User: The target is urease accessory protein UreD from Actinomycetes.

Target sequence: MSGSDRAWAVPPPSWPVEPTGELHLAVGSRGNRSVATRQHHRGALRVIRPMYLDDSSQVTYVMVNPGGGYLGGDTYFTDVVVDDGARLLLTTQAATKVYRTPGNRARQRTEAVLGEGAVLEIIPDQLIAYRGAAYEQTTHVTMAPSAILISLDVVTPGWAPDGSAFGYDSVRLRTRVDIAGSPVLLDNLRLEPADGDMRALGLLEGHSHVGSLTVIGQRTDDGIIERVRALLANVGAGVRAAVTRIEGPGMLVRVLGHDTGTITALLLGVDALVRREWLGASPLVLRKY

Starting minibinder: MKKKIKEVKLSKDVKALIIREGDIVTLIIKDKDGNELMFVEFNRKTGDYYSENKLDQDALEYASDFVTAPEEEYEEAQEEFIKKMKKVLNQ

Structure prediction before any mutation:
């Protein structure tokens, strides 16, 4: 019986074609470490060897697209199960590049299930949508009340041969989080340059890059929100940042700016604050080798 | 394609079954009672990978390094896997 015949994961989404790449990862505790208890990848999505970046139990997996970027009609599916007490960091080897999509948009879907006391951090590199690209990314996390989710996204103005910004057709990022079967977050970022001025008020407000950090955890209180707000108050010219407490136990940090490095560093600063206060963990060091 | 099967004793109580069939390499580790401790499979043509692991992460990485090794490194990787697993399991 082959490994693919042993598949356990959340059923793939009902897309018209076989996914271009898929990754299925279950992480559980073994002694003082988190380990992959089940792993499956096929097609143009895989992981490289895992790492332990600090003395905690958290295992780190780096996702790789061996094709080098997303094409029109490509579909990528990732499902993740983090068992009770287990800790996982998912990151990427490089920016997500979405090339021109003359037919169907490229799509990525992530489904995650977090048990009691589980920790999931999803910290990819930035998204770069090329001229003529249409891209949709959906993330759905179902988590136990004591679990912790930290998820980072950075969207660039894209890439075009003439150096112009916002040459892509569409970038849509959707995040849904449910705690114990109840929705606590629905975030929807829709960037479609043909629909209007990308730098207008209520959109990018004169900025080229947008970053987001979603933090969900039952230890969210006014204290940590104020400490995050204080951290964000020190941003320099050309950066706008804010934190909002969501209706559930969590916060959403949004940063507007003009380069990936500045936005990522700020969001990782917030991640470091949460890691220190909730996890007793050191800041992430993502220079991976 | 012919299936090639090799059984290796890793310790008094643990054995490995190494199976090659075309581009597919499969590794199964079992205890003396027949309980499956690890299953790893890699398709060299497609890059598809599957694992189930009840051992620690180091054991999975030793197995993965072997199973995913290129053909020209296969026999050396197999010997290294066996050596590392014997060292860990016989401590």
């Amino acid at each position: 019986m082959s490994g693919s015949d042993r598949a356990w994961a959340v059923p793939p989404p009902s897309w018209p074609v076989e996914p271009t790449g898929e990754l299925h990862l279950a992480v559980g505790s073994r002694g003082n470490r988190s380990v992959a208890t089940r792993q499956h990848h096929r097609g143009a999505l895989r992981v490289i060897r895992p790492m332990y970046l600090d003395d905690s139990s958290q295992v780190t997996y780096v996702m790789v697209n061996p094709g080098g970027g997303y094409l029109g009609g490509d579909t990528y599916f990732t499902d993740v199960v983090v068992d009770d007490g287990a800790r996982l960091l998912l990151t990427t080897q490089a920016a997500t590049k979405v090339y021109r999509t003359p037919g169907n948009r490229a799509r990525q879907r992530t489904e995650a299930v977090l048990g009691e006391g589980a920790v999931l951090e999803i910290i990819p590199d930035q998204l770069i949508a090329y001229r003529g690209a249409a891209y949709e990314q959906t993330t759905h996390v179902t988590m136990a009340p004591s679990a912790i989710l930290i998820s980072l996204d950075v969207v660039t103005p894209g890439w075009a041969p003439d150096g112009s910004a916002f040459g892509y057709d569409s970038v849509r990022l959707r995040t849904r989080v449910d705690i114990a079967g109840s929705p606590v977050l629905l975030d929807n970022l829709r960037l479609e340059p043909a629909d209007g001025d990308m730098r207008a008020l209520g959109l990018l407000e004169g900025h080229s890059h947008v970053g987001s950090l979603t933090v969900i955890g039952q230890r969210t209180d006014d204290g940590i929100i104020e400490r995050v707000r204080a951290l964000l108050a020190n941003v320099g010219a050309g950066v706008r940042a804010a934190v909002t407490r969501i209706e559930g136990p969590g916060m959403l940090v949004r940063v507007l700016g003009h380069d990936t490095g500045t936005i990522t560093a700020l969001l990782l600063g917030v991640d470091a604050l949460v890691r220190r206060e909730w996890l007793g963990a050191s800041p992430l060091v993502l220079r991976k080798y | 394609m012919k299936k090639k099967i090799k059984e290796v004793k890793l310790s008094k109580d643990v054995k490995a079954l190494i199976i090659r069939e075309g581009d597919i390499v499969t590794l199964i580790i079992k205890d003396k009672d027949g309980n499956e401790l690890m299953f790893v499979e890699f398709n060299r043509k497609t890059g598809d990978y599957y694992s189930e692991n009840k051992l620690d992460q180091d054991a999975l990485e030793y197995a993965s390094d072997f199973v995913t090794a290129p053909e020209e490194e296969y026999e050396e990787a197999q010997e290294e896997f066996i050596k590392k697993m014997k060292k860990v399991l016989n401590q």

Expert: All structures and binding outcomes here are computed predictions, not measurements.

User: The first mutant combines p.Glu36His and p.Tyr50Leu. Binder Glu36 forms a salt bridge with target Arg6, while binder Tyr50 touches target Gly3, Arg6, Arg38 and His40 and hydrogen-bonds to Arg6's backbone. What happens?

Expert: It is expected to be a much weaker binder. No reliable bound arrangement emerges, so its contacts are unknown. Losing the charge, the aromatic ring or both could be responsible.

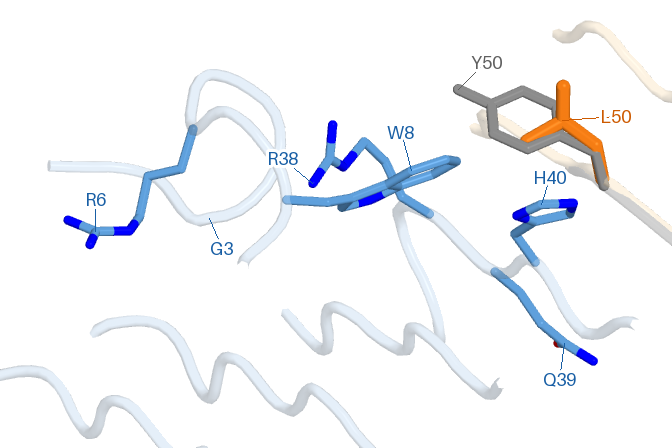
Binder p.Tyr50Leu (old side chain gray, new orange) with target Gly3, Arg6, Arg38 and His40 (blue). The close-ups each come from a single predicted structure, whose polar contacts are dashed; some don't hold up in repeat predictions, and the text doesn't count them.

User: What about p.Glu52Ile? This strand glutamate forms salt bridges with target Arg6 and Arg38.

Expert: It is predicted to diminish binding. Isoleucine rests against target Arg38 without the salt bridges, and a hydrocarbon probably suits these charged surroundings poorly.

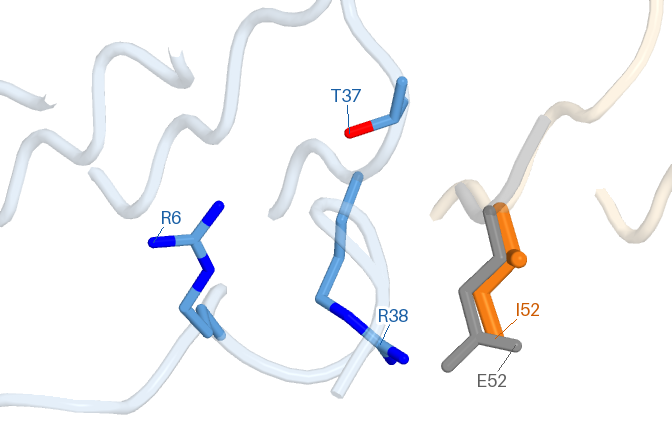
Binder p.Glu52Ile with target Arg6, Thr37 and Arg38.

User: And p.Ser51Tyr? The serine's backbone pairs with that of target Gln39.

Expert: This is predicted to be very harmful. There is no dependable complex to inspect, but the large ring may not fit where the strands meet.

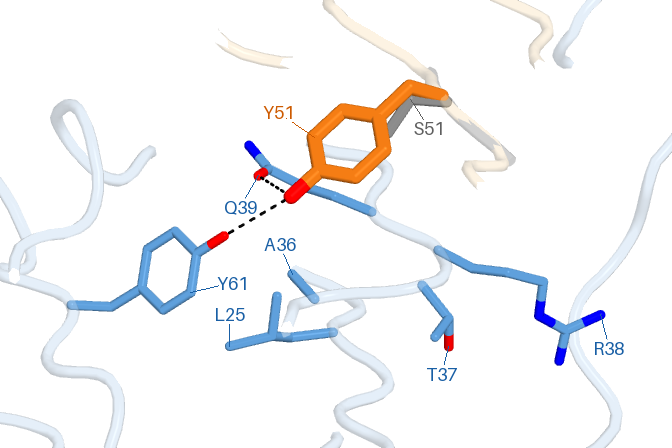
Binder p.Ser51Tyr with target Thr37, Gln39 and Tyr61.

User: How does p.Glu36Arg fare, in the loop that reaches target Arg6?

Expert: A weaker binder is expected. The arginine finds no lasting partner, and binder Phe39 and Glu41 lose contacts too. Repulsion from target Arg6 is a plausible cause.

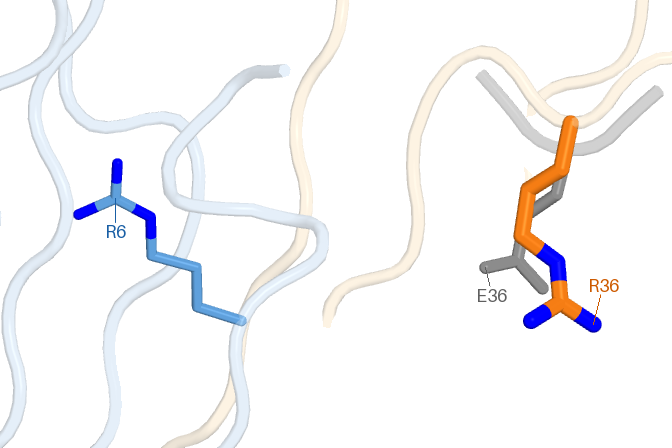
Binder p.Glu36Arg with target Arg6.

User: Next are p.Phe39Tyr and p.Glu41Asp, on one strand. The phenylalanine touches target Gly3 and Arg6; the glutamate touches target Ser2 and hydrogen-bonds to Gly3's backbone.

Expert: Together they are predicted to be harmless, without improving on the start. Tyrosine keeps the contact with target Arg6 and aspartate reproduces glutamate's interactions, probably because both changes are conservative.

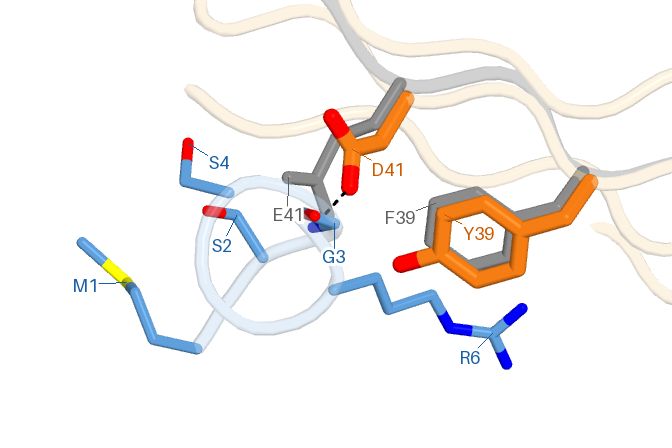
Binder p.Phe39Tyr and p.Glu41Asp with target Ser2, Gly3 and Arg6.

User: What if p.Phe39Tyr comes with p.Asp48Trp? That strand aspartate lies against target Arg42.

Expert: The pair is predicted to diminish binding. Tryptophan spreads across target Gly3, Ser4, His40 and Arg42, and tyrosine hydrogen-bonds to Gly3's backbone, but binder Glu52 loses its salt bridge with target Arg38. Since tyrosine is tolerated in the previous mutant, tryptophan's bulk is the likelier cause, though it isn't tested alone.

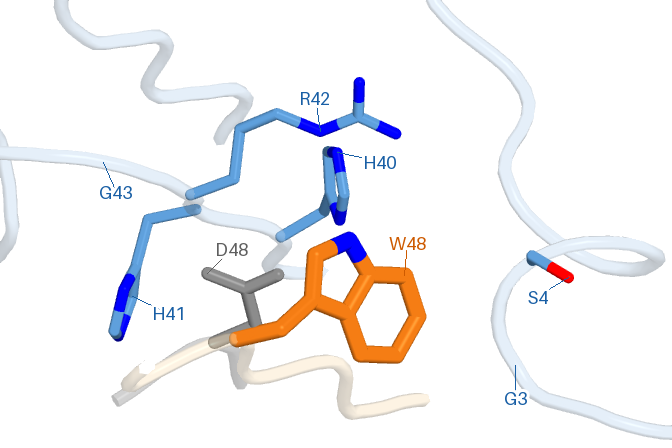
Binder p.Asp48Trp with target Gly3, Ser4, His40 and Arg42.

User: What does p.Glu52Leu do, replacing the glutamate that bridges target Arg6 and Arg38?

Expert: It is predicted to be harmful. Leucine touches both arginines without pairing with their charges, and binder Glu41 loses hold of target Ser2 and Gly3. As with isoleucine, a nonpolar group seems out of place.

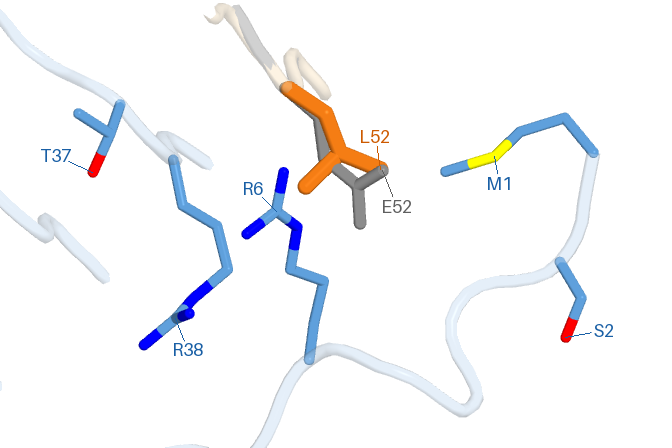
Binder p.Glu52Leu with target Arg6 and Arg38.

User: And p.Phe39Lys, replacing the ring beside target Gly3 and Arg6?

Expert: Predicted binding is about unchanged, so the start remains the current lead. Lysine makes no persistent contact, and binder Glu36 and Glu41 lose their interactions near the target's N-terminus. The contacts don't explain why this is tolerated.

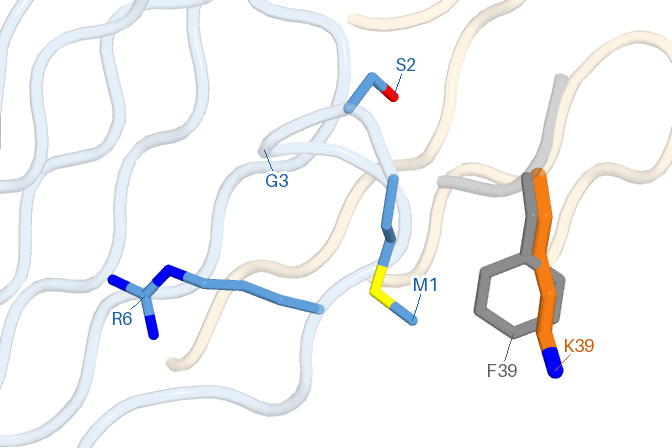
Binder p.Phe39Lys with target Ser2, Gly3 and Arg6.

User: In the binder's helix, Glu61 touches target Pro50. What follows from p.Glu61Met?

Expert: It is predicted to boost binding, and this mutant becomes the current lead. Methionine lies along target Arg49 and Pro50, while binder Gln57 trades its earlier hydrogen bonds for one with target Tyr52. A flexible, nonpolar chain may better cover the proline ring and the arginine's hydrocarbon stem.

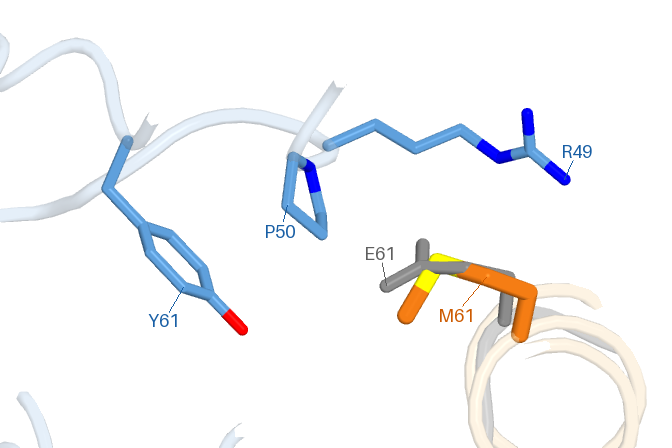
Binder p.Glu61Met with target Arg49, Pro50 and Tyr61.

User: On that lead, consider p.Phe39Val with p.Ser51Ala. The phenylalanine now touches target Ser2, Gly3 and Arg6, and the serine pairs with target Gln39.

Expert: This mutant is expected to be a far weaker binder. Alanine preserves the backbone pairing, but valine has no stable contact, and binder Glu36 and Glu41 disengage. Similar losses are tolerated with p.Phe39Lys, so they don't explain the drop, and neither substitution can be singled out.

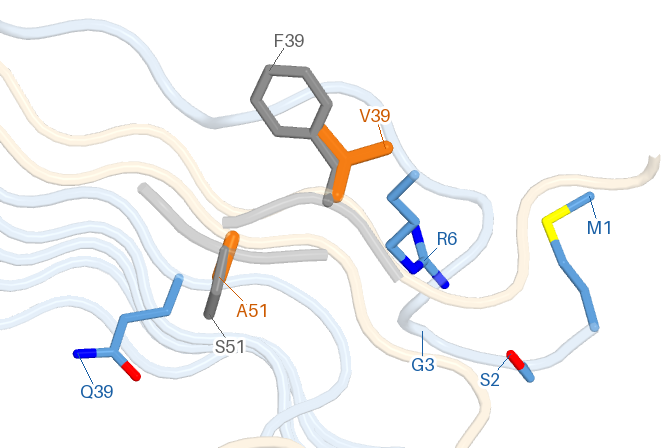
Binder p.Phe39Val and p.Ser51Ala with target Gly3, Arg6 and Gln39.

User: How about p.Gln57Val? This helix glutamine touches target Val35 and Tyr52, hydrogen-bonding to the latter.

Expert: The substitution is predicted to diminish binding. Valine keeps both neighbors but loses the hydrogen bond. It may be too short to compensate with new contacts, and its branched shape generally suits helices poorly.

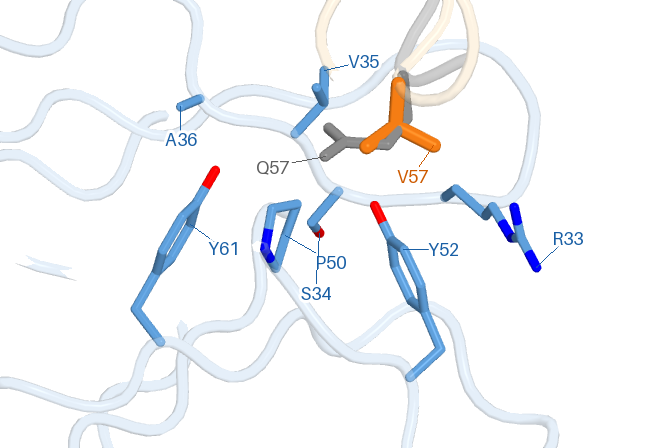
Binder p.Gln57Val with target Val35, Pro50 and Tyr52.

User: And p.Glu52Gln? In the current lead, the glutamate forms a salt bridge with target Arg6 and leans on Arg38.

Expert: It is predicted to be harmless, though it isn't carried forward. Glutamine only grazes target Thr37 and Arg38. Set beside isoleucine and leucine, this suggests that polarity matters more here than the salt bridge itself.

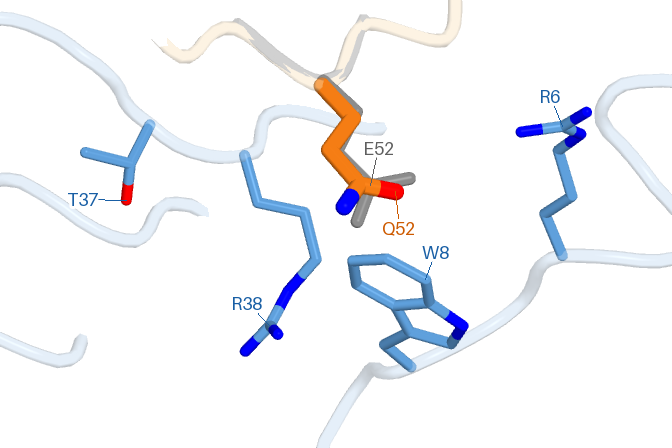
Binder p.Glu52Gln with target Arg6, Thr37 and Arg38.

User: What about p.Gln57Met with p.Met61Asn? The glutamine contacts target Val35 and Tyr52, and the outgoing methionine contacts target Arg49 and Pro50.

Expert: This mutant is expected to be a stronger binder and becomes the current lead. Binder Met57 settles among target Val35, Ala36, Pro50, Met51, Tyr52 and Val59. Binder Asn61 touches target Arg49 and hydrogen-bonds to Pro50's backbone. Filling a hydrophobic patch and adding a polar bond at its edge could both help, but their contributions can't be separated.

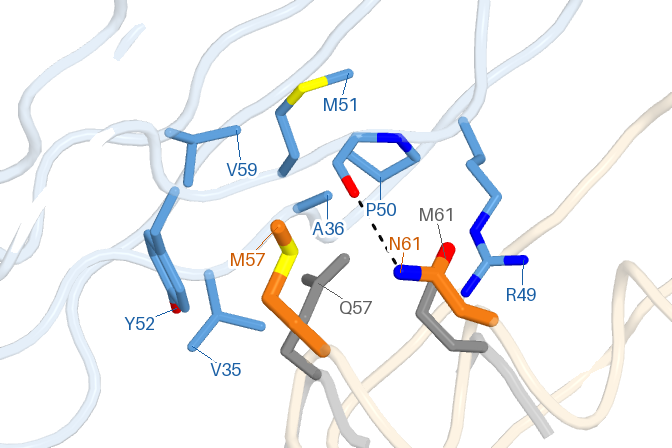
Binder p.Gln57Met and p.Met61Asn with target Val35, Arg49, Pro50, Tyr52 and Val59.

User: Now take p.Tyr49Thr with p.Asn53Ser. The tyrosine lies over target Gln39 and His41, and the asparagine touches target Thr37 and hydrogen-bonds to Ala36's backbone. Both also join in strand pairing.

Expert: They are predicted to diminish binding sharply. Both keep their backbone pairing, but threonine no longer reaches target Gln39, and serine loses the bond to target Ala36. Backbone pairing probably needs support from side chains, although either substitution could dominate.

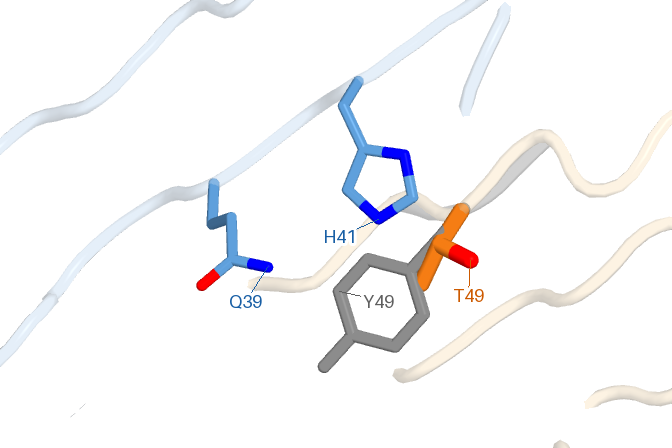
Binder p.Tyr49Thr with target Gln39 and His41.

User: What happens with p.Leu60Asn? This helix leucine just brushes target Ala36 and Pro50.

Expert: It is predicted to be harmful. Asparagine makes only glancing contact with target Pro50 and Tyr61, while binder Met57 loses target Ala36 and Val59. Leucine may help seat the helix against the hydrophobic patch.

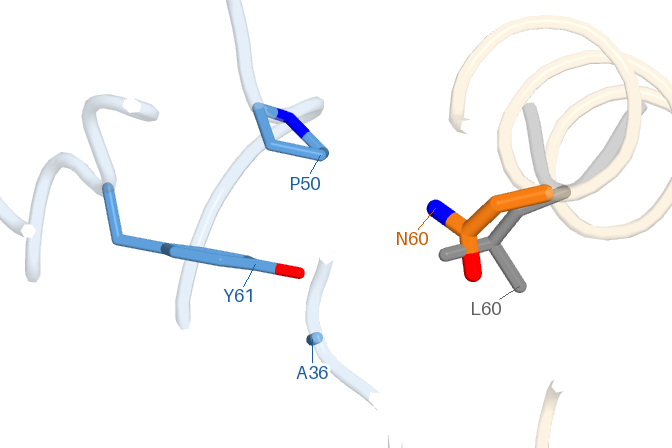
Binder p.Leu60Asn with target Ala36, Pro50 and Tyr61.

User: And p.Glu41His, where the glutamate touches target Ser2 and hydrogen-bonds to Gly3's backbone?

Expert: The predicted effect is neutral, and the current lead stays. Histidine also hydrogen-bonds to target Gly3, as aspartate does, suggesting that this position needs no negative charge.

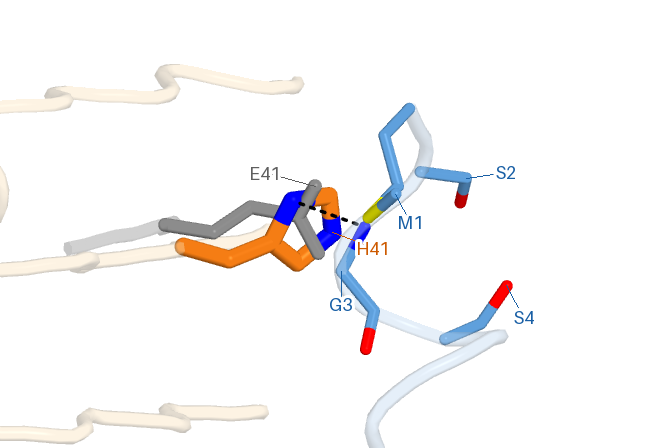
Binder p.Glu41His with target Ser2 and Gly3.

User: What does p.Glu36Leu do, replacing the loop's salt-bridge partner for target Arg6?

Expert: A weaker binder is expected. Leucine makes no sustained contact, and binder Phe39 loses target Gly3 and Arg6. Along with the arginine result, this suggests that an acidic side chain suits the position.

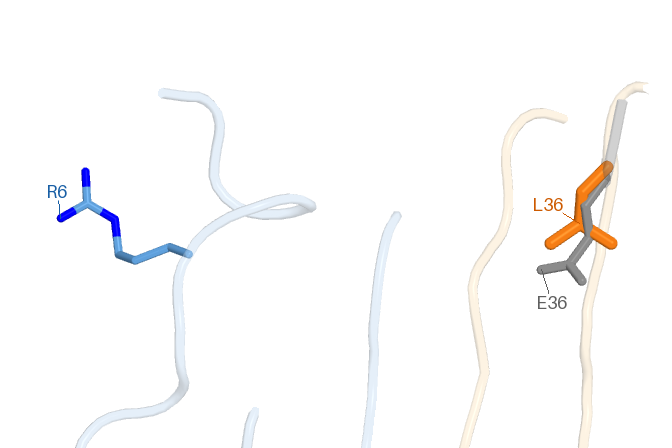
Binder p.Glu36Leu with target Arg6.

User: Which design comes out best, and what does this target want?

Expert: The best carries p.Gln57Met and p.Glu61Asn relative to the start, and is expected to be a much stronger binder.

Final sequence: MKKKIKEVKLSKDVKALIIREGDIVTLIIKDKDGNELMFVEFNRKTGDYYSENKLDMDALNYASDFVTAPEEEYEEAQEEFIKKMKKVLNQ

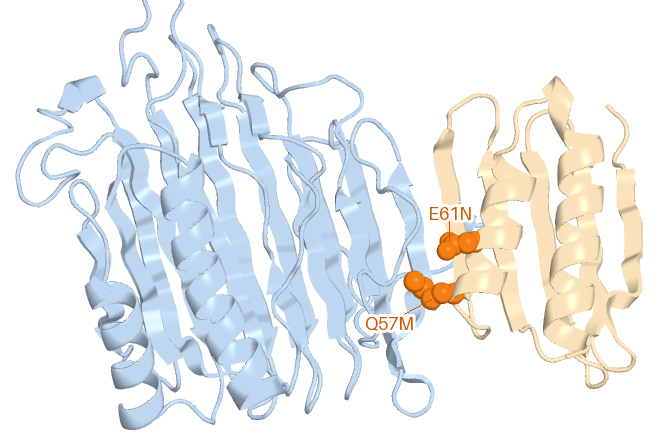
The final complex, with the target pale blue, the binder pale orange and side chains differing from the start as orange spheres.

The predictions favor a binder strand, residues 47 to 53, paired with target Thr37 to His41. Keep binder Tyr49, Tyr50 and Asn53, although their evidence comes from paired substitutions. Keep a small residue such as serine at binder position 51, and be wary of bulk at 48.

Near target Arg6 and Arg38, they favor glutamate at binder position 36 and glutamate or glutamine at 52. Avoid a positive charge at 36 and nonpolar side chains at either. Binder position 39 tolerates tyrosine or lysine, and 41 accepts other hydrogen-bonding residues.

The predicted gains come from the binder's helix. They favor a long, hydrophobic methionine at 57 for the patch around target Val35 and Tyr52, together with asparagine at 61 beside target Arg49 and Pro50, where methionine also improves on glutamate. Keep binder Leu60 nonpolar, and avoid a short, branched residue at 57.